The target was pyridoxamine 5'-phosphate oxidase from Actinomycetota, possibly a single domain of it. Its site combined strands, loops and some helix, with hydrophobic side chains lying near charged ones.

Target sequence: MHAKIDRRFSDPSAKPTPWETTERTLRDAELYWITTVRADGRPHVTPLVGVLHAGALHFCTGLREQKYRNLQAQSALALTTGANTWAAGLDVVVEGVATRLDDNAELQAVADAYVDKYGEVWRFTVGDGVFDDNEGGPAAVFRVDAGKVIAFAKAPHGQTTYAP

Starting minibinder, 73 residues: SYEGLSREERKRAYEEALREFKRVMREIRRKADNGEEIDMESVLAFMRELAKNPDNKPMYLQLWLLLHGVADR

In silico complex, binder last:
């Protein structure tokens, strides 16, 4: 991934944010905000957890939740993470499409990543193409196939995008 | 306080919190699925108890997200 800083909208002293820094920010983020699109075109935004696995963000959602219904009609989404402070941190926006995973071996690898990141209480049981636990019921698992990743550095401010 | 407990005392406290967490999560799910009213005063009191020990953070996060998902159904 090659970093490209936007000189039009970056401090002259800002340097491109290396992909490794942005990837680590995405990997280590405790929470993300997911934006999906309702059938009528209105945005729907909620917090969620997620894991970086095999170079892509993954998340899951219950089958009765609005974001699941939105993704059945339109696979377009955005995932964002960052602090709501203007002078510190890195804010990252991932725009892409959600691809459903239903292969149990791949699901197991993602379930293991949840435990590695969030601890044993987050262990999902894998079966029949879904995650399940004793408390949450069935959840569909999605991989985010990124079309655009933007990193917003602060102090000095800079905008960096990434290309293969 | 949790900071004053021995390692074994903290482990027992965590395990008790975990058992109660599983019970509370199941009850919230059951009530939501059946259209029953959730006793939010009791749930919020339990969340405050969870928050007293940093080791409970993964449980707190999961419960917080469950409540958000139920509200968003």
């Amino acid at each position: 991934m090659h970093a490209k800083i936007d000189r039009r909208f970056s401090d002259p002293s800002a340097k491109p944010t290396p992909w490794e820094t942005t990837e680590r920010t995405l990997r280590d983020a405790e929470l993300y905000w997911i934006t999906t699109v309702r059938a009528d075109g209105r945005p729907h935004v909620t917090p969620l957890v997620g894991v970086l696995h095999a170079g892509a963000l993954h998340f899951c959602t219950g089958l009765r939740e609005q974001k699941y219904r939105n993704l059945q009609a339109q696979s377009a989404l955005a995932l964002t993470t960052g602090a709501n402070t203007w002078a510190a941190g890195l804010d990252v926006v991932v725009e892409g499409v959600a691809t459903r995973l239903d292969d149990n071996a791949e699901l197991q690898a993602v379930a293991d990543a949840y435990v590695d990141k969030y601890g044993e209480v987050w262990r999902f049981t894998v079966g029949d193409g879904v995650f399940d636990d004793n408390e949450g019921g069935p959840a569909a698992v999605f991989r985010v196939d990124a079309g655009k990743v933007i990193a917003f550095a602060k102090a000095p401010h800079g905008q960096t995008t990434y290309a293969p | 306080s949790y900071e004053g407990l021995s390692r074994e005392e903290r482990k027992r406290a965590y395990e008790e919190a975990l058992r109660e967490f599983k019970r509370v999560m199941r009850e919230i799910r059951r009530k939501a699925d059946n259209g029953e009213e959730i006793d939010m005063e009791s749930v919020l009191a339990f969340m405050r108890e969870l928050a007293k020990n940093p080791d409970n953070k993964p449980m707190y996060l999961q419960l917080w997200l469950l409540l958000h998902g139920v509200a968003d159904r």

The binder's third helix lay against the target's Pro47, Val49 and Trp122, while its first helix reached the target's Val121, Glu135 and Arg64. All structures and binding outcomes here came from computation, and none was measured. Each mutant was made from the best design so far, called the baseline, and compared with it.

## Mutant 1: positions 33 and 61

This mutant had glutamate in place of Asp33 and lysine in place of Leu61. Predicted affinity fell sharply. Asp33 had formed a salt bridge with the target's Arg64, and Leu61 had rested against its Val49, Tyr118 and Trp122. The mutant could not be placed reliably on the target. Burying a charge among hydrophobic residues was the likelier problem, although the edits were not tested separately.

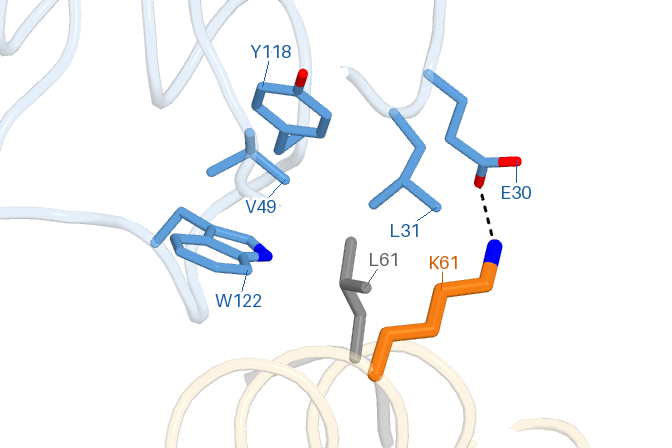
Lysine in place of Leu61 near the target's Val49, Tyr118 and Trp122, with the old side chain gray, the new one orange and target residues blue. Here and below, any dashes link polar atoms that lie close in one sampled model; the text counts only contacts that most of the models share.

## Mutant 2: position 65

With isoleucine in place of Leu65, the binder was predicted to hold the target about as firmly. Both side chains met the target's Val49 and Trp122, and isoleucine traded Pro47 for Leu48. One hydrophobic contact apparently substituted for another, and the baseline stayed.

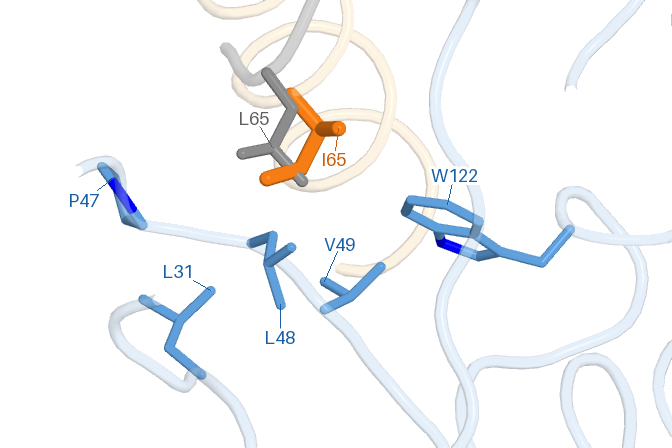
Isoleucine in place of Leu65, with the target's Pro47, Leu48, Val49 and Trp122.

## Mutant 3: positions 62 and 72

Leucine in place of Gln62, together with asparagine in place of Asp72, was predicted to reduce affinity. Gln62 had hydrogen-bonded to the backbone of the target's Val121 and leaned on Trp122, while Asp72 had hydrogen-bonded to its His44. Leucine's side chain cannot form such bonds, and asparagine lacks aspartate's charge. Either could have mattered, but the mutant's position was too uncertain to read new contacts.

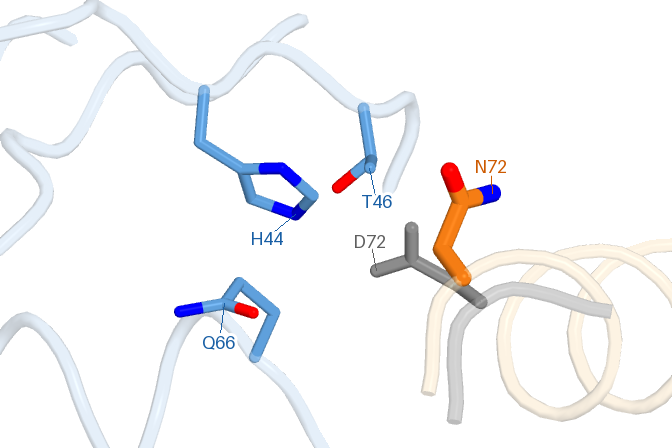
Asparagine in place of Asp72, with the target's His44, Thr46 and Gln66.

## Mutant 4: position 61

The predicted effect of proline in place of Leu61 was much weaker binding. No dependable bound arrangement emerged. Proline is too short to reproduce leucine's contacts with the target's Val49, Tyr118 and Trp122, and its missing backbone NH may also have disturbed the third helix.

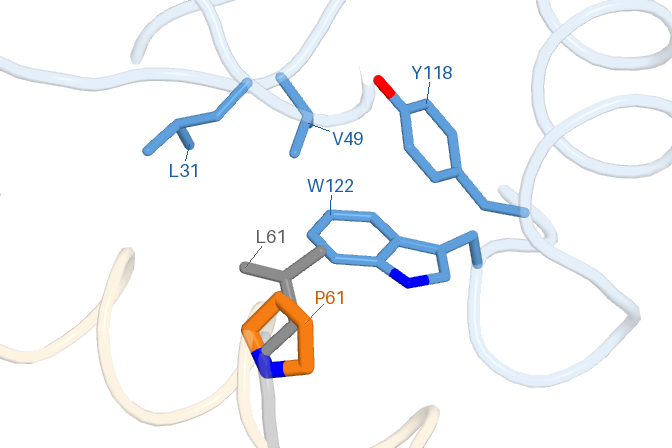
Proline in place of Leu61, with the target's Val49, Tyr118 and Trp122.

## Mutant 5: position 68

Next came isoleucine in place of His68, and predicted affinity rose. Histidine had touched the target's Pro47, whereas isoleucine covered Thr46 as well. The binder's Asp72 also settled against the target's His44 and Gln66. A branched hydrocarbon probably suited the proline ring and threonine methyl better than a polar ring did. This mutant became the baseline.

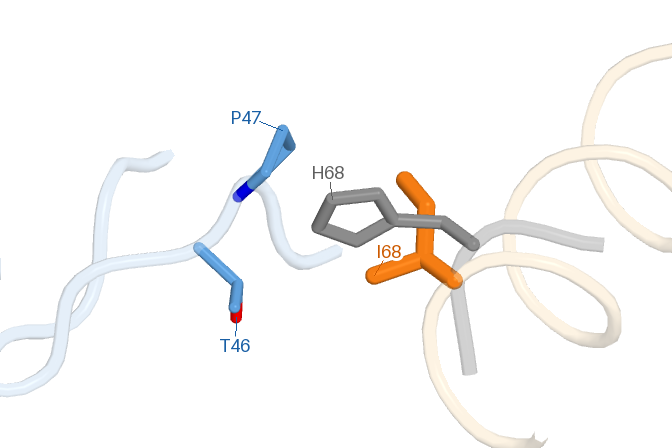
Isoleucine in place of His68, with the target's Thr46 and Pro47.

## Mutant 6: positions 21 and 65

With leucine in place of Phe21 and methionine in place of Leu65, the modelled binder held the target more firmly. Leucine only grazed the target's Val121, which phenylalanine had pressed against, though the binder's Gln62 gained packing there. Leu65 had met the target's Val49 and Trp122 in the baseline, and the longer, flexible methionine added Pro47 and Leu48. That wider coverage was a plausible cause, but neither edit was isolated. Both were carried forward.

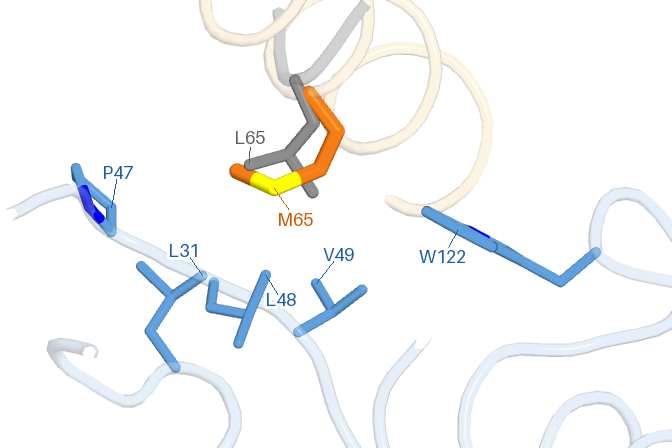
Methionine in place of Leu65, with the target's Pro47, Leu48, Val49 and Trp122.

## Mutant 7: position 29

Tyrosine in place of Arg29 was predicted to roughly preserve affinity. Tyrosine kept arginine's contact with the target's Gly136 and added Glu135, but the binder's Lys22 lost its own contact with Glu135. Gain and loss may have cancelled, and Arg29 stayed.

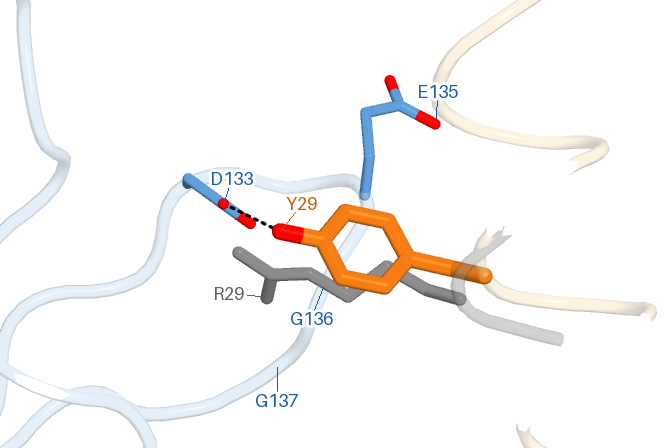
Tyrosine in place of Arg29, with the target's Glu135 and Gly136.

## Mutant 8: positions 29 and 61

The expected effect of valine in place of Arg29 and tyrosine in place of Leu61 was weaker binding. Valine still met the target's Gly136. Tyrosine only brushed its Trp122, whereas leucine had sat against both that residue and Tyr118. The contacts suggested that the large, flat ring fitted poorly, though valine's share was unknown.

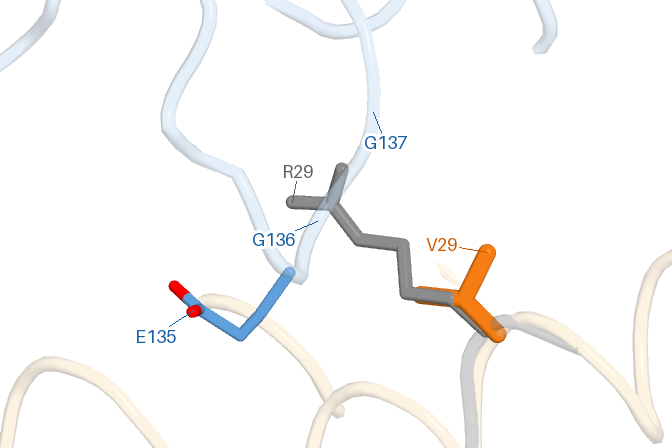
Valine in place of Arg29, with the target's Glu135, Gly136 and Gly137.

## Mutant 9: position 73

This mutant had aspartate in place of Arg73, the binder's last residue. Predicted affinity was essentially unchanged. Arginine had lain against the target's Arg64 despite their shared positive charge, while aspartate only skimmed its Arg38 and Gln66. The binder's Arg29 gained a hydrogen bond to the target's Glu135 backbone and its Lys57 packed against Glu30, but its Asp72 lost a backbone hydrogen bond with Gln66. These shifts seemed to balance, and the edit was not kept.

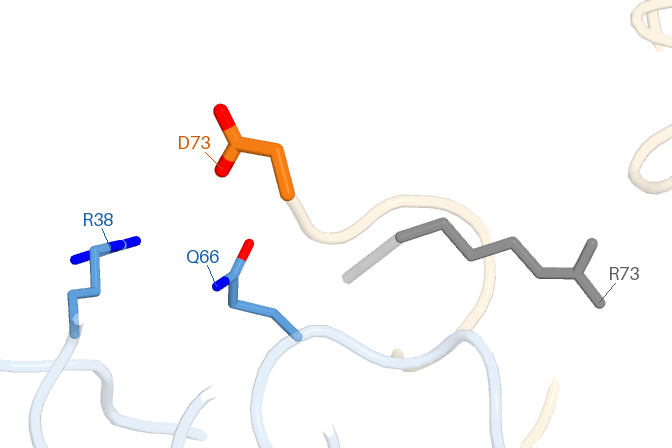
Aspartate in place of Arg73, with the target's Arg38 and Gln66 and the old binder laid onto the new pose.

## Mutant 10: positions 13 and 69

With glutamate in place of Ala13 and aspartate in place of Gly69, the binder was expected to hold the target less firmly. Position 13 made no consistent target contact in either form. Gly69 had just grazed the target's Glu65, and aspartate pressed a second negative charge against it while forming a salt bridge with its Lys67. The binder's Asp72 again lost its backbone bond with Gln66. Repulsion and crowding may have outweighed the bridge, although an indirect effect from position 13 was possible.

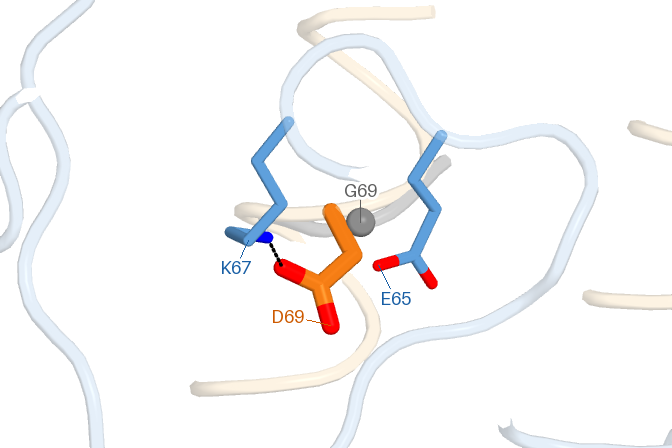
Aspartate in place of Gly69, with the target's Glu65 and Lys67.

## Mutant 11: position 73

Glutamine in place of Arg73 was predicted to leave affinity about the same. It kept the packing against the target's Arg64 and removed the like-charge pairing, which suggested that the repulsion had cost little. The baseline stayed.

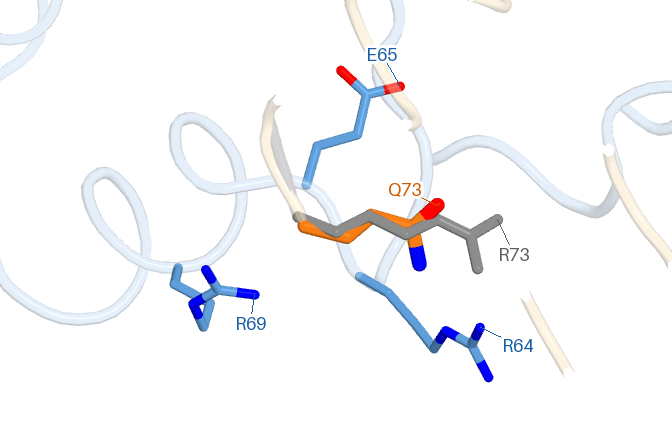
Glutamine in place of Arg73, with the target's Arg64, Glu65 and Arg69.

## Mutant 12: position 62

The predicted effect of lysine in place of Gln62 was stronger binding. Lysine retained the hydrogen bond to the target's Val121 backbone and the packing against Val121 and Trp122, and it reached Asp133 to form a salt bridge. Its long chain and charged tip apparently suited a hydrophobic surface bordered by an acid. This mutant became the baseline.

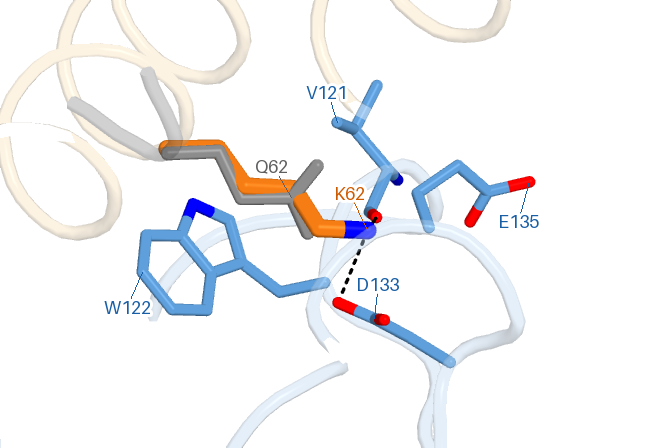
Lysine in place of Gln62, with the target's Val121, Trp122 and Asp133.

## Mutant 13: position 62

Histidine in place of Lys62 followed, and predicted affinity fell. The shorter, mostly neutral side chain kept the backbone hydrogen bond and Trp122 contact, but lost the packing against the target's Val121 and the bridge to its Asp133. The binder's Arg29 paired with Asp133 instead, while its Met25 left Glu135. The substitute bridge apparently did not make up for these losses, and Lys62 stayed.

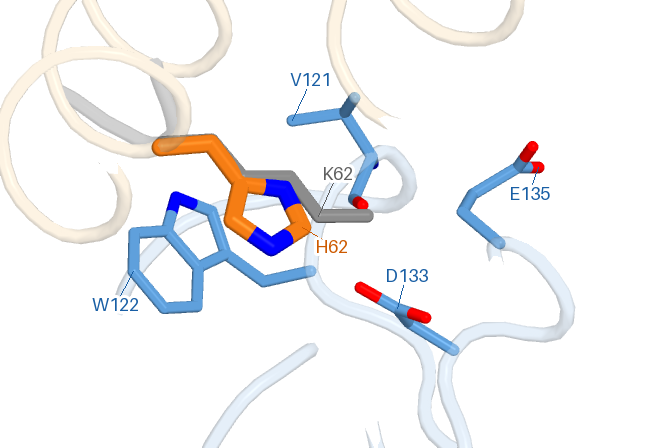
Histidine in place of Lys62, with the target's Val121, Trp122 and Asp133.

## Mutant 14: positions 21 and 73

With phenylalanine in place of Leu21 and glutamate in place of Arg73, the binder was predicted to hold the target more firmly. The restored ring rested on the target's Val121, which leucine had only grazed. Glutamate lay against its Arg64 without arginine's repulsion, though no salt bridge appeared. The binder's Asp72 exchanged its backbone bond with the target's Gln66 for one with Arg69, and its Arg29 came close to the like-charged Arg64. Earlier edits at position 73 had changed little, hinting at a role for phenylalanine, but the credit could not be divided. Both edits were carried forward.

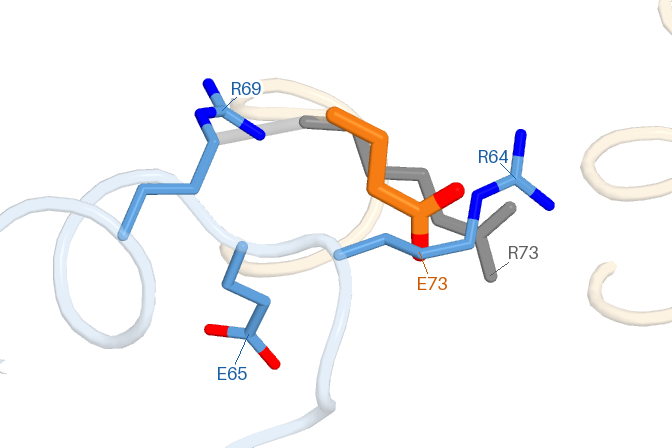
Glutamate in place of Arg73, with the target's Arg64, Glu65 and Arg69.

## Mutant 15: positions 29 and 61

Valine in place of Arg29, combined with asparagine in place of Leu61, was predicted to reduce affinity greatly. Valine kept the target's Gly136 and moved clear of Arg64, but lost Gly137. Polar asparagine scarcely reached Trp122 and gave up Val49 and Tyr118. Nearby, the binder's Lys57, Pro58 and Trp64 lost their links to the target's Glu30, Trp122 and Leu31, respectively. This suggested that Leu61 had helped seat the helix, though valine may have contributed to the drop.

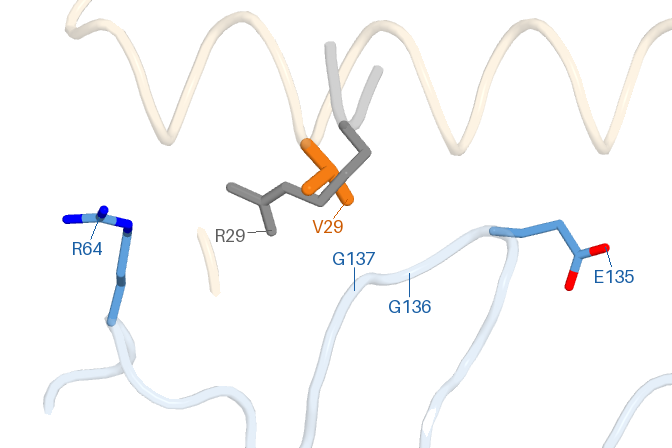
Valine in place of Arg29, with the target's Arg64, Gly136 and Gly137.

## Mutant 16: positions 32 and 68

The computed effect of valine in place of Ala32 and tyrosine in place of Ile68 was much weaker binding. Alanine's faint contact with the target's Arg64 disappeared, and tyrosine kept Pro47 but lost Thr46. The binder's Arg29, Trp64 and Asp72 also came away from the target's Gly136, Pro47 and Gln66, respectively. The bulky ring may have displaced the helix, but the edits were not separated.

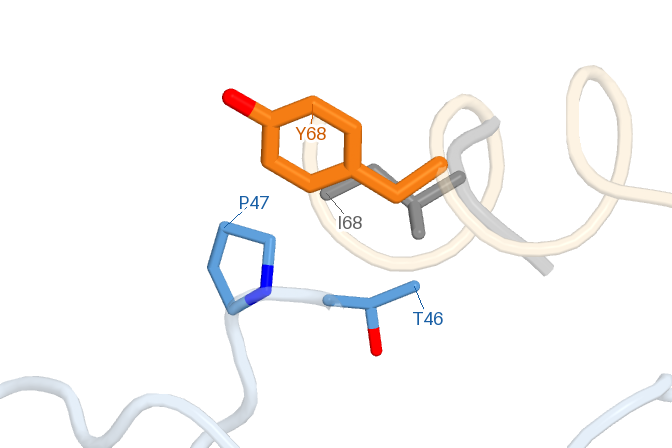
Tyrosine in place of Ile68, with the target's Thr46 and Pro47.

## The final design

Mutant 14 was the best overall, with far stronger predicted binding than the start and a confidently modelled interface. It differed from the start at Lys62, Met65, Ile68 and Glu73.

Final sequence: SYEGLSREERKRAYEEALREFKRVMREIRRKADNGEEIDMESVLAFMRELAKNPDNKPMYLKLWMLLIGVADE

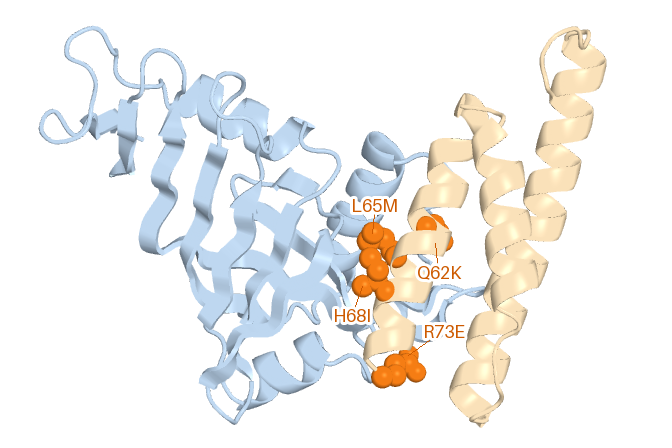
The final complex, with the target pale blue, the binder pale orange and the side chains that differ from the start as orange spheres.

## What the target wanted

The predictions favored aliphatic side chains along the binder's third helix: Leu61 against the target's Val49, Tyr118 and Trp122, Met65 across Pro47 to Val49 and Trp122, and Ile68 over Thr46 and Pro47. At position 62 they favored lysine, which could both hydrogen-bond to the target's Val121 backbone and reach Asp133.

The best design also set Phe21 against the target's Val121 and Trp64 against Leu31 and Pro47. Around these, its Arg26, Asp33 and Lys57 formed salt bridges with the target's Glu135, Arg64 and Glu30, and its Asp72 hydrogen-bonded to His44. None of these was tested alone. Position 73 tolerated varied charge, and position 29 accepted tyrosine.

The predictions argued against proline at position 61 and histidine at 62. With less certainty, because the edits came in pairs, they also disfavored charged, polar or aromatic replacements for Leu61, leucine at 62, tyrosine at 68 and an acid at 69 beside the target's Glu65.